User: The target is the SET domain of the histone-lysine N-methyltransferase Set8 from Drosophila pseudoobscura pseudoobscura.

Target sequence: EGLQVRNFMGKGRGVVAVRHFKRNEFVVEYVGDLISISDATDRERRYALDENAGCYMYYFKHKNQQYCIDATVDTGKLGRLINHSRAGNLMTKVVVIKQRPHLVLLAKDDIAPGEELTYDYG

Starting nanobody: EVQLVESGGGLVQPGRSLTLSCAASGFTVRDYFMGWYRQAPGKQRELVAAIVGDMTIIADSVKGRFTISRDNAKNSIYLQMNSLRPEDTALYYCAAAPFGRDGRTPYWGQGTQVTVSS

The two are predicted to dock like this:
């Protein structure tokens, strides 16, 4: 897959490329529970009490409806570990598969091995 | 160092409005999940509204009455609370969380009290 988890001092884990990715190449999906905003609000209440939950709720809009992908539970998928940067090297795209929106991360431009993968959340 | 300073709370009559402010320092509010939470006595803290990127989230209990906004130039977020009800009485907290970081708890302000009473 060309991805490796790396610990970054002061910010926790992140993901680095261990192969070259071409511009527009699929890199990884942000996998988690697809939930409504109402469900996300309920989960946020629970997570606010849990010092170890982290911040893995990805909010997005699709067809004028708001959704959340909740990746708080660690299933071993790497998308949840990719960090935010305003100058990120990935871009997000909503892809509909069997009428369900999925969030995929694509290379903005060529990515060399050793680069940390980041994207602009928003 | 990260700081969140809430202001604008007070005692108001039902049906009135308040605007809460949260001034942030030590980070850029545009790059963070920013939220307003509230906690009434004896209740669990609950999310009221949040802003992340260009998207806003409003809890069902205050939908149509509360609005969240962000001013990037002042590095601040606001909660406009209209048509206040006694049930809105709570300590209101500003919270900030970086997206996608392991082992990080949200940053919390000290809170600003809102009391809605006749």
């Amino acid at each position: 897959e060309g991805l490796q988890v790396r610990n970054f001092m002061g910010k926790g884990r992140g993901v680095v490329a261990v192969r070259h990715f071409k511009r527009n190449e699929f890199v990884v999906e942000y996998v988690g529970d697809l939930i409504s905003i109402s469900d996300a609000t309920d989960r946020e209440r629970r997570y606010a009490l849990d010092e170890n939950a982290g911040c893995y709720m990805y909010y997005f809009k699709h067809k004028n409806q708001q959704y959340c992908i909740d990746a708080t539970v660690d299933t071993g998928k790497l998308g949840r570990l990719i960090n935010h940067s305003r100058a990120g090297n990935l871009m997000t795209k909503v892809v509909v598969i069997k009428q369900r929106p999925h969030l995929v991360l694509l290379a903005k431009d060529d990515i060399a091995p050793g680069e940390e993968l980041t994207y602009d959340y928003g | 160092e990260v700081q969140l300073v809430e202001s604008g709370g007070g005692l108001v009559q039902p049906g009135r409005s308040l605007t809460l402010s949260c001034a942030a320092s030590g980070f850029t509010v545009r790059d963070y999940f920013m939220g307003w939470y509230r906690q009434a006595p004896g209740k669990q803290r609950e999310l009221v509204a949040a802003i992340v990127g260009d998207m806003t989230i409003i809890a069902d209990s205050v939908k149509g009455r509360f609005t969240i906004s962000r001013d990037n130039a002042k590095n601040s977020i606001y909660l406009q609370m209209n048509s206040l009800r006694p049930e809105d009485t709570a300590l209101y907290y500003c919270a900030a969380a970086p997206f996608g970081r392991d082992g990080r708890t949200p940053y919390w302000g000290q809170g600003t009290q809102v009391t809605v009473s006749s």

Every structure and binding outcome here comes from computation, not from experiment.

With each chain numbered sequentially, what does R30L do in the binder's CDR1?

Model: Arg30 forms a salt bridge with target Asp120 and lies against the like-charged target Arg86. Leucine is expected to hurt. The mutant has no reliable pose, but losing the salt bridge may outweigh any relief from repulsion. The starting design remains the baseline.

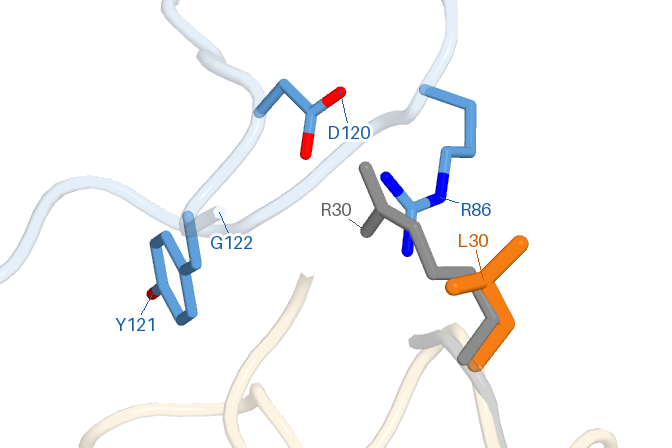
R30L near target Arg86 and Asp120, with the old side chain gray, the new one orange and target residues blue. Only one of the repeated predictions is pictured each time, with dashes for its possible hydrogen bonds; the text goes by what most predictions agree on, which may be fewer bonds.

User: What about R30S together with D102E?

Model: Besides Arg30, this changes Asp102 in CDR3, which makes a salt bridge to target Arg13 and a hydrogen bond to target Tyr56. The calculation disfavors the pair. It yields no trustworthy placement, and neither mutation can be singled out.

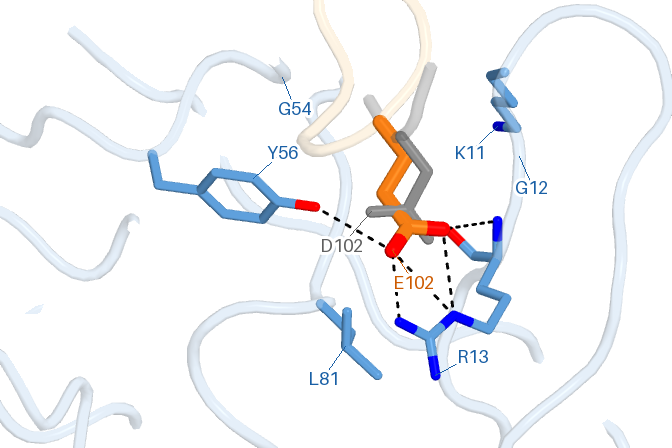
D102E beside target Arg13 and Tyr56.

User: And D31E?

Model: Asp31 in CDR1 hydrogen-bonds to target His84 and pairs with the charge of target Arg86. Glutamate is predicted to be harmful. Its contacts are uncertain, but since the charge is unchanged, the extra length may be the problem.

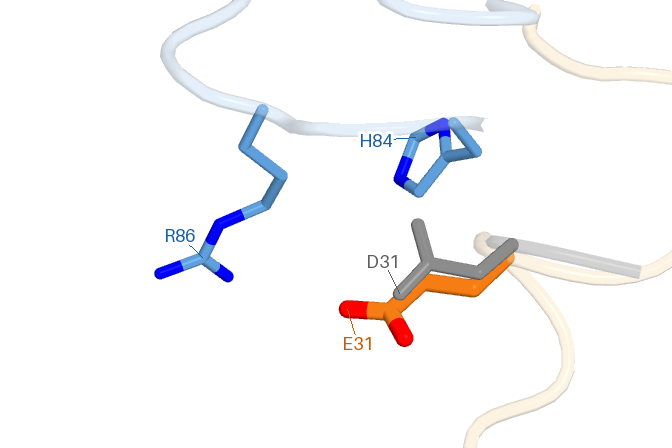
D31E with target His84 and Arg86.

User: How does M55Q fare in CDR2?

Model: Met55 rests against target Tyr59 and Phe60. The mutation is expected to hurt. No dependable pose emerges, though a polar amide plausibly suits these aromatic neighbors less well than methionine does.

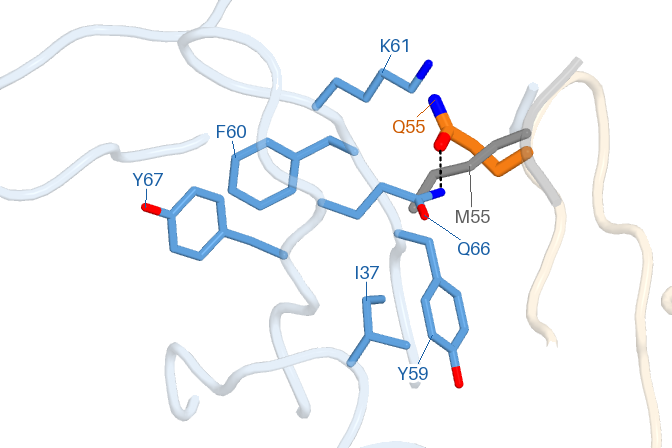
M55Q near target Tyr59 and Phe60.

User: What about M55N?

Model: This replaces the same methionine on the aromatic patch, and it too is disfavored by the calculation. The binding geometry is unresolved, but both amides fit the idea that this spot prefers a nonpolar side chain.

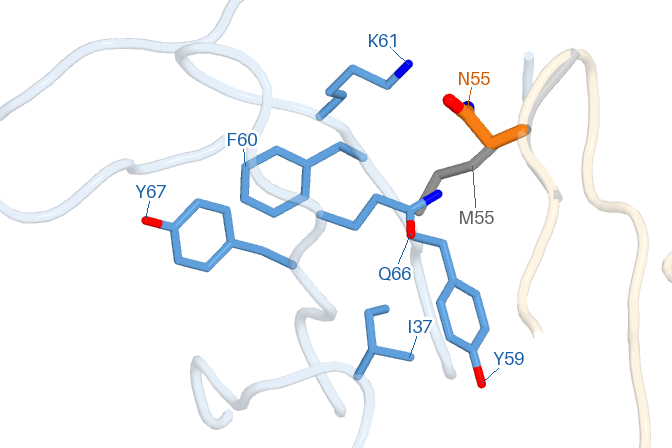
M55N laid onto the baseline pose, by target Tyr59 and Phe60.

User: What happens with P106R in CDR3?

Model: Pro106 has no consistent contact with the target. Arginine is expected to help greatly. It forms a salt bridge with target Glu44, hydrogen-bonds to the backbone of target Tyr47, and lies against target Tyr47, Ala48 and Cys55. Binder Phe99 trades target Tyr30 and Tyr58 for His84. The likely gain is a long, positive side chain reaching an acidic site on the target's helix. This mutant becomes the baseline.

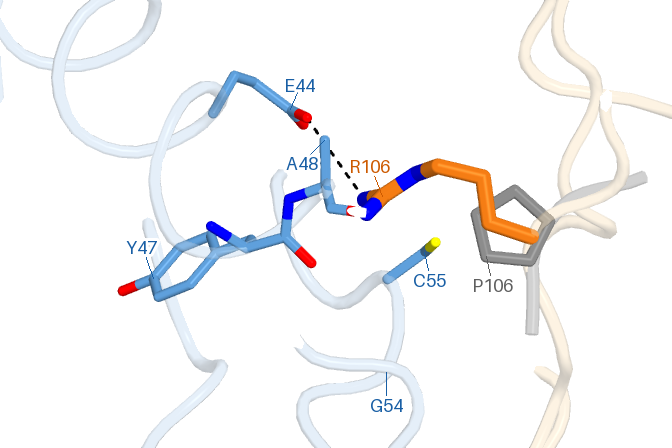
P106R among target Glu44, Tyr47, Ala48 and Cys55.

User: What if D54T and R101Y are added?

Model: Asp54 in CDR2 only grazes target Gly122, while Arg101 in CDR3 leans on target Lys11. The pair is favored by the calculation. Thr54 still hardly meets the target, whereas Tyr101 touches target Lys11 and Asn83, makes a backbone hydrogen bond to that asparagine, and hydrogen-bonds to target Glu116. Binder Phe99 and Arg104 gain backbone bonds to target His84 and Cys55, respectively. A better-seated CDR3 may explain it, though the mutations are not separated. Both are carried forward.

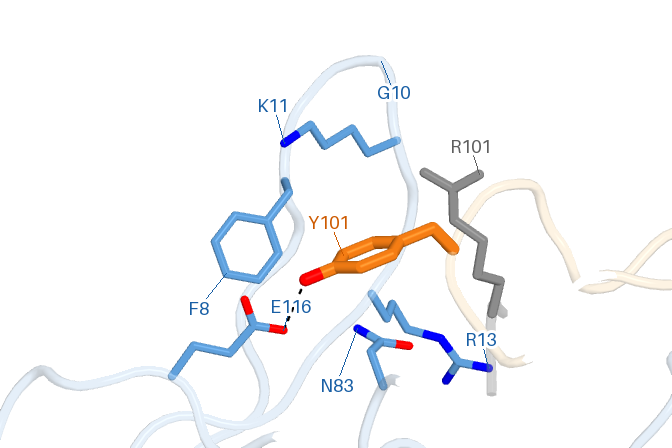
R101Y with target Lys11, Asn83 and Glu116.

User: How about V52G with G100P?

Model: Val52 in CDR2 contacts target Tyr121, and Gly100 in CDR3 brushes target Asn83. Together the mutations are predicted to be very harmful. The complex cannot be modelled with confidence. Glycine could remove useful packing, proline could distort the loop, or both.

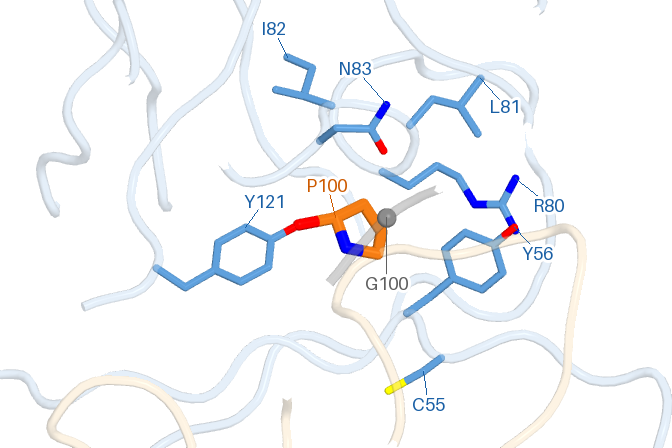
G100P near target Ile82, Asn83 and Tyr121.

User: What does R104Y do?

Model: Arg104 in CDR3 lies along target Gly54, Cys55 and Tyr56, pairs backbones with that cysteine, and hydrogen-bonds to the backbone of target Arg80 and Ile82. Tyrosine is expected to hurt. It only skims target Gly10, Lys11 and Gly54, probably because its ring cannot reproduce arginine's reach and spread of hydrogen-bond donors.

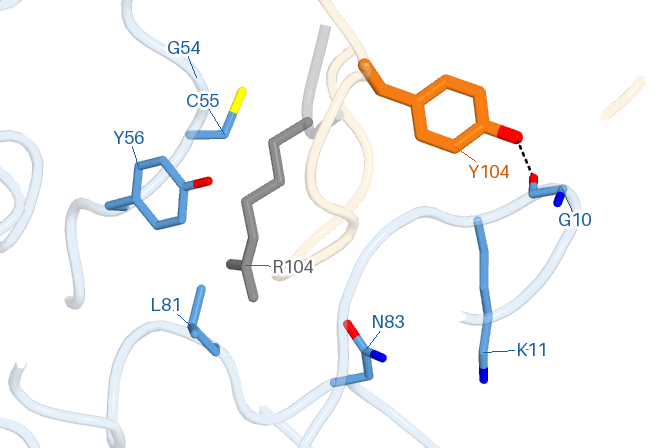
R104Y with target Lys11, Gly54, Cys55 and Tyr56.

User: And F99L?

Model: Phe99 in CDR3 sits against target His84 and Tyr121, with a backbone hydrogen bond to the histidine. Leucine is predicted to be helpful and joins the baseline. It keeps those same contacts, so they do not readily explain the gain. Elsewhere, binder Arg30 no longer sits close to target Arg86, which may ease repulsion, while binder Phe33 leaves target Tyr59.

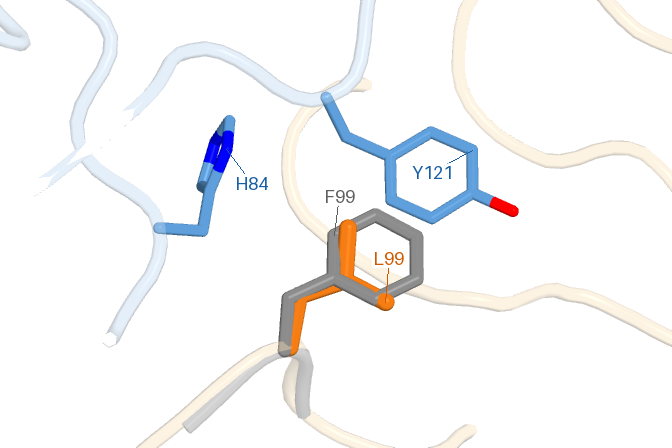
F99L beside target His84 and Tyr121.

User: What about D102Y?

Model: In this baseline, binder Asp102 shares a backbone hydrogen bond with target Lys11. The calculation strongly disfavors tyrosine. Tyr102 settles against target Lys11 and Asn83, while binder Tyr101 loses its packing on both and binder Leu99 loses its bond to target His84. The new ring seems to displace its neighbor.

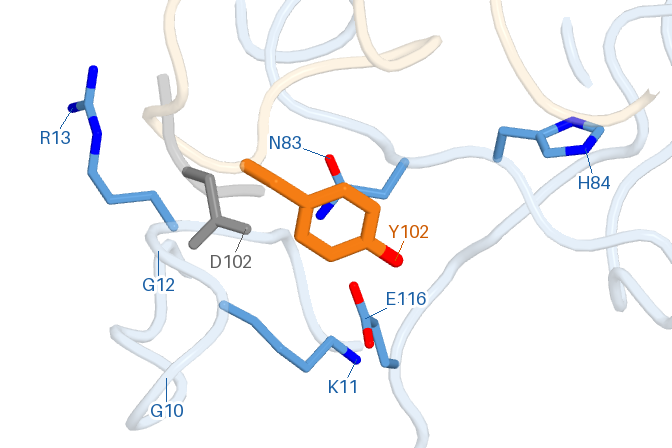
D102Y near target Lys11, Arg13 and Asn83.

User: How do I57L and Y101R fare together?

Model: Ile57 in CDR2 touches target Ile37 and Tyr59, and binder Tyr101 engages target Lys11, Asn83 and Glu116. This combination is expected to hurt badly. With no credible pose, the cost could lie in the altered branching at 57, the lost ring at 101, or both.

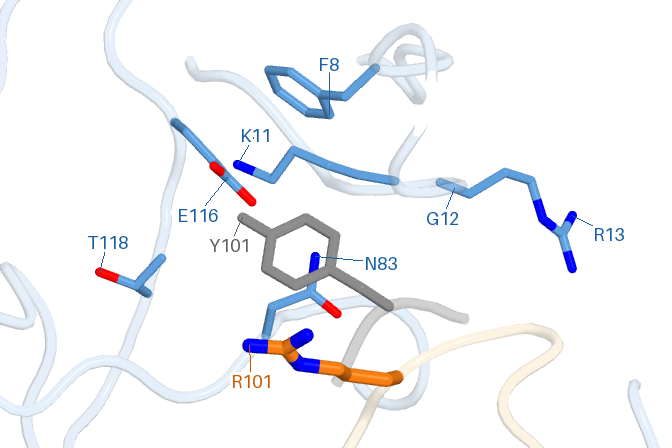
Y101R laid onto the baseline pose, near target Lys11, Asn83 and Glu116.

User: What does G100R do?

Model: Binder Gly100 makes only glancing contact with target Asn83. Arginine here is predicted to be very harmful. It does hydrogen-bond to target Asn83 and the backbone of target Arg13, Arg80 and Leu81. However, binder Leu99 and Tyr101 lose their backbone bonds to target His84 and Asn83. The new contacts apparently come at the expense of the loop's fit.

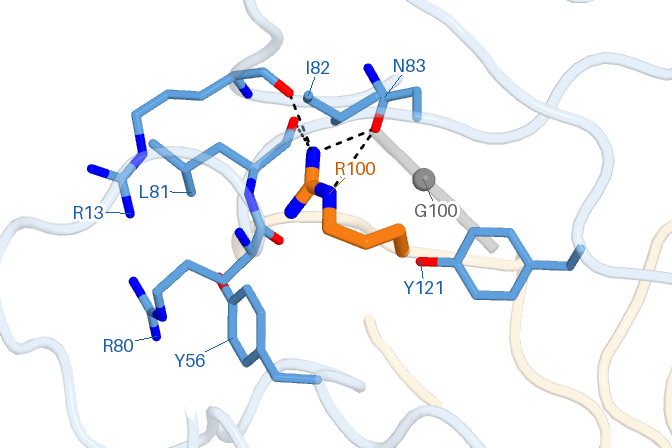
G100R among target Arg13, Arg80, Leu81 and Asn83.

User: And M55V?

Model: Binder Met55 now spans target Tyr59, Phe60, Lys61 and Gln66. Valine is heavily disfavored by the calculation. It reaches only the aromatic pair, and binder Tyr101 loses its hold on target Glu116. Taken with the amide mutants, this suggests that the position needs both length and nonpolar character.

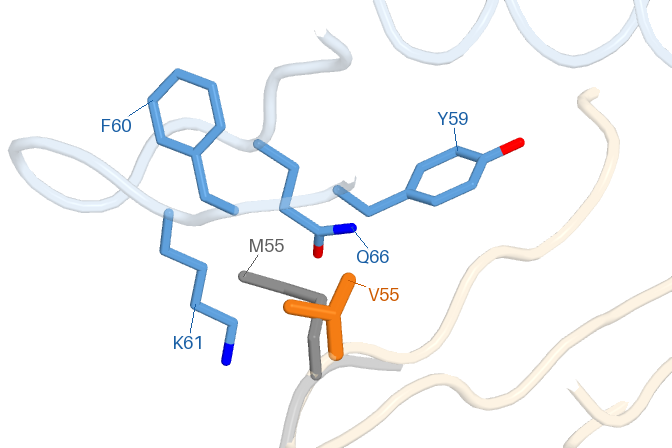
M55V with target Tyr59, Phe60, Lys61 and Gln66.

User: What about Y101G plus R106Y?

Model: Binder Tyr101 contacts target Lys11, Asn83 and Glu116. Binder Arg106 pairs with target Glu44, rests on target Tyr47, Ala48 and Cys55, and now bonds to the backbone of target Ala53. The double mutation is expected to hurt considerably. Gly101 makes only backbone bonds, to target Ile82 and Asn83, while Tyr106 hydrogen-bonds to target Glu44 and touches target Ala48. Both sites lose packing, so either could contribute.

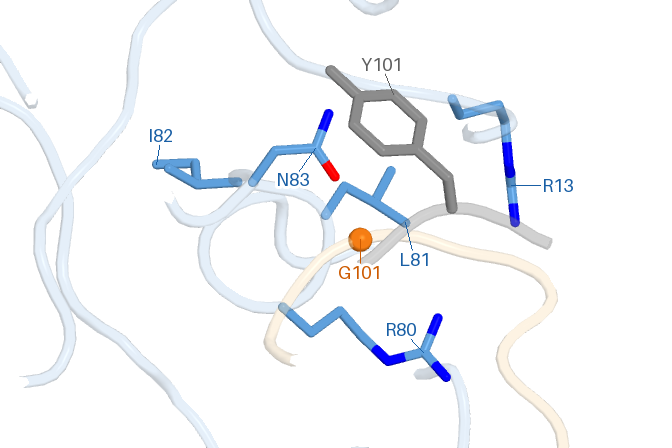
Y101G near target Ile82 and Asn83, with the old binder laid onto the new pose.

User: And R106Y alone?

Model: This replaces the arginine paired with target Glu44 while keeping binder Tyr101. It is also predicted to be very harmful. Tyr106 again offers a neutral hydrogen bond in place of the salt bridge, and binder Tyr37 loses its own bond to target Glu44. The missing positive charge probably matters, and the harm does not require Y101G.

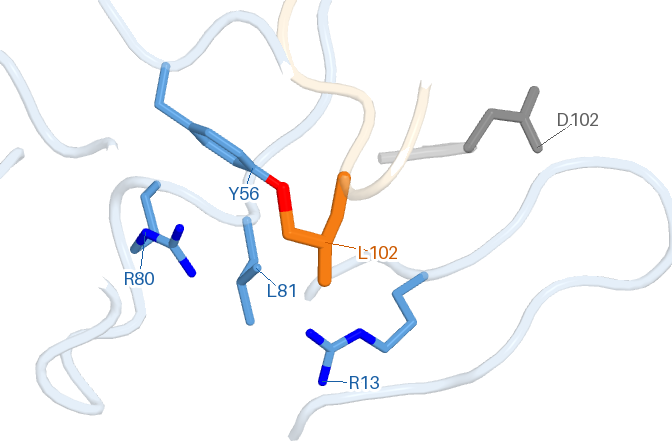
D102L near target Arg13, Tyr56 and Leu81, with the old binder laid onto the new pose.

User: How does D102L compare with the baseline?

Model: Binder Asp102 meets target Lys11 backbone to backbone. The calculation strongly disfavors leucine. It lodges against target Arg13, Tyr56 and Leu81, while binder Leu99 and Tyr101 lose their backbone bonds to the target. As with tyrosine here, a larger, less polar side chain appears to pull the loop out of place.

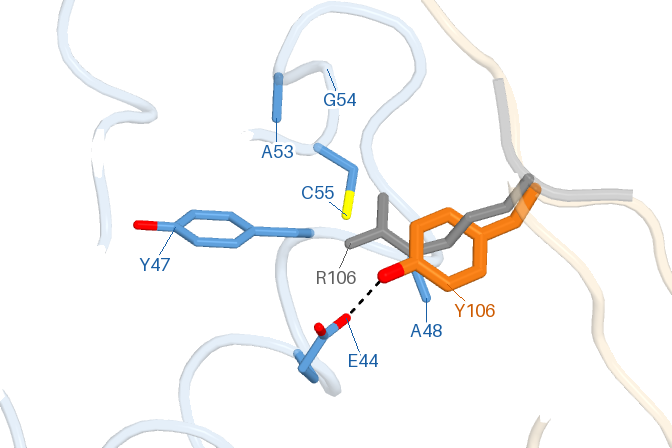
R106Y with target Glu44, Tyr47 and Ala48.

User: What does R106V do?

Model: Binder Arg106 stretches to target Glu44 and its helical neighbors. Valine is expected to hurt severely. It makes no lasting target contact, and framework residues Tyr37 and Glu46 lose their bonds to target Glu44 and Arg45. Like the original proline, it likely lacks both the reach and the charge.

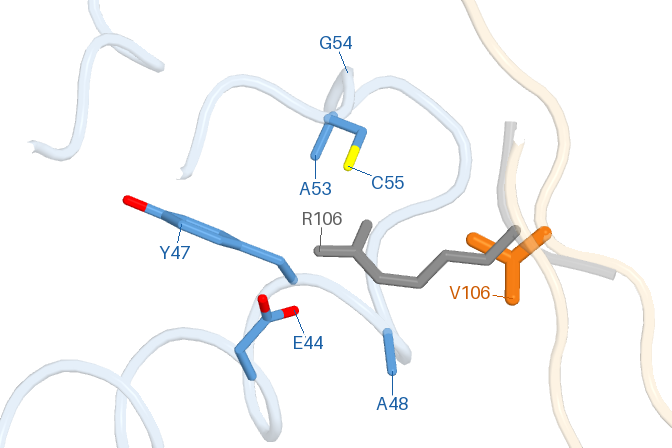
R106V with target Glu44, Tyr47 and Ala48.

User: How about R30Q with R104L?

Model: Binder Arg30 now hydrogen-bonds to the backbone of target Gly122, while binder Arg104 bonds to the backbone of target Cys55, Arg80 and Ile82. The pair is predicted to be very harmful. No reliable pose is available, and since other replacements of each arginine are disfavored singly, both may contribute.

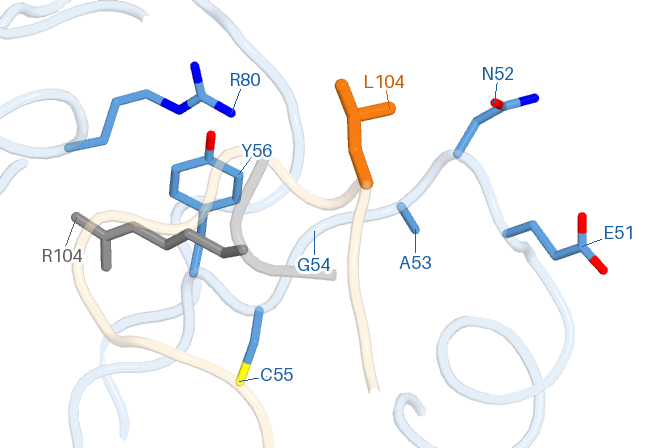
R104L laid onto the baseline pose, near target Gly54, Cys55, Tyr56 and Arg80.

User: Which design comes out best, and what does this target want from a binder?

Model: The best carries D54T, F99L, R101Y and P106R. The calculation strongly favors it over the start, and its interface is predicted with confidence.

Final sequence: EVQLVESGGGLVQPGRSLTLSCAASGFTVRDYFMGWYRQAPGKQRELVAAIVGTMTIIADSVKGRFTISRDNAKNSIYLQMNSLRPEDTALYYCAAAPLGYDGRTRYWGQGTQVTVSS

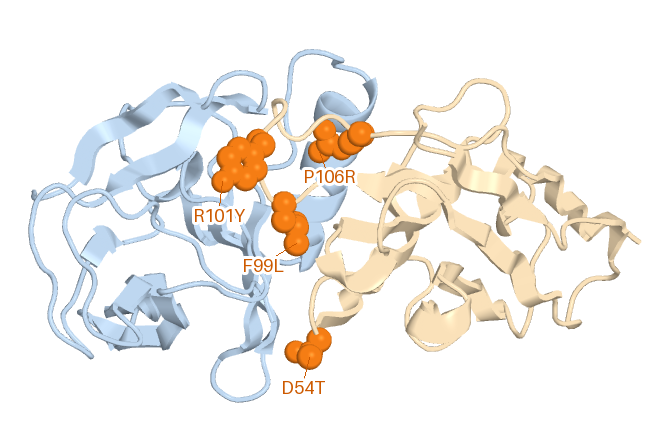
The whole final complex, with the target pale blue, the binder pale orange and side chains that differ from the start as orange spheres.

The predictions favor a CDR3 anchored by arginines: one at 106 to pair with target Glu44, and one at 104 to bond to the backbone of target Arg80 and Ile82. They prefer leucine to phenylalanine at binder position 99, against target His84 and Tyr121. Tyrosine at 101 appears to suit target Lys11, Asn83 and Glu116, although that position only ever changes alongside another.

Outside CDR3, they favor a long, nonpolar methionine at binder position 55 over target Tyr59 and Phe60, a short acid at 31 beside target His84 and Arg86, and keeping arginine at 30.

They disfavor neutral replacements for these arginines, polar or short side chains at 55, and added bulk at binder Gly100 or Asp102, where new contacts come with the loss of the loop's modelled backbone hydrogen bonds.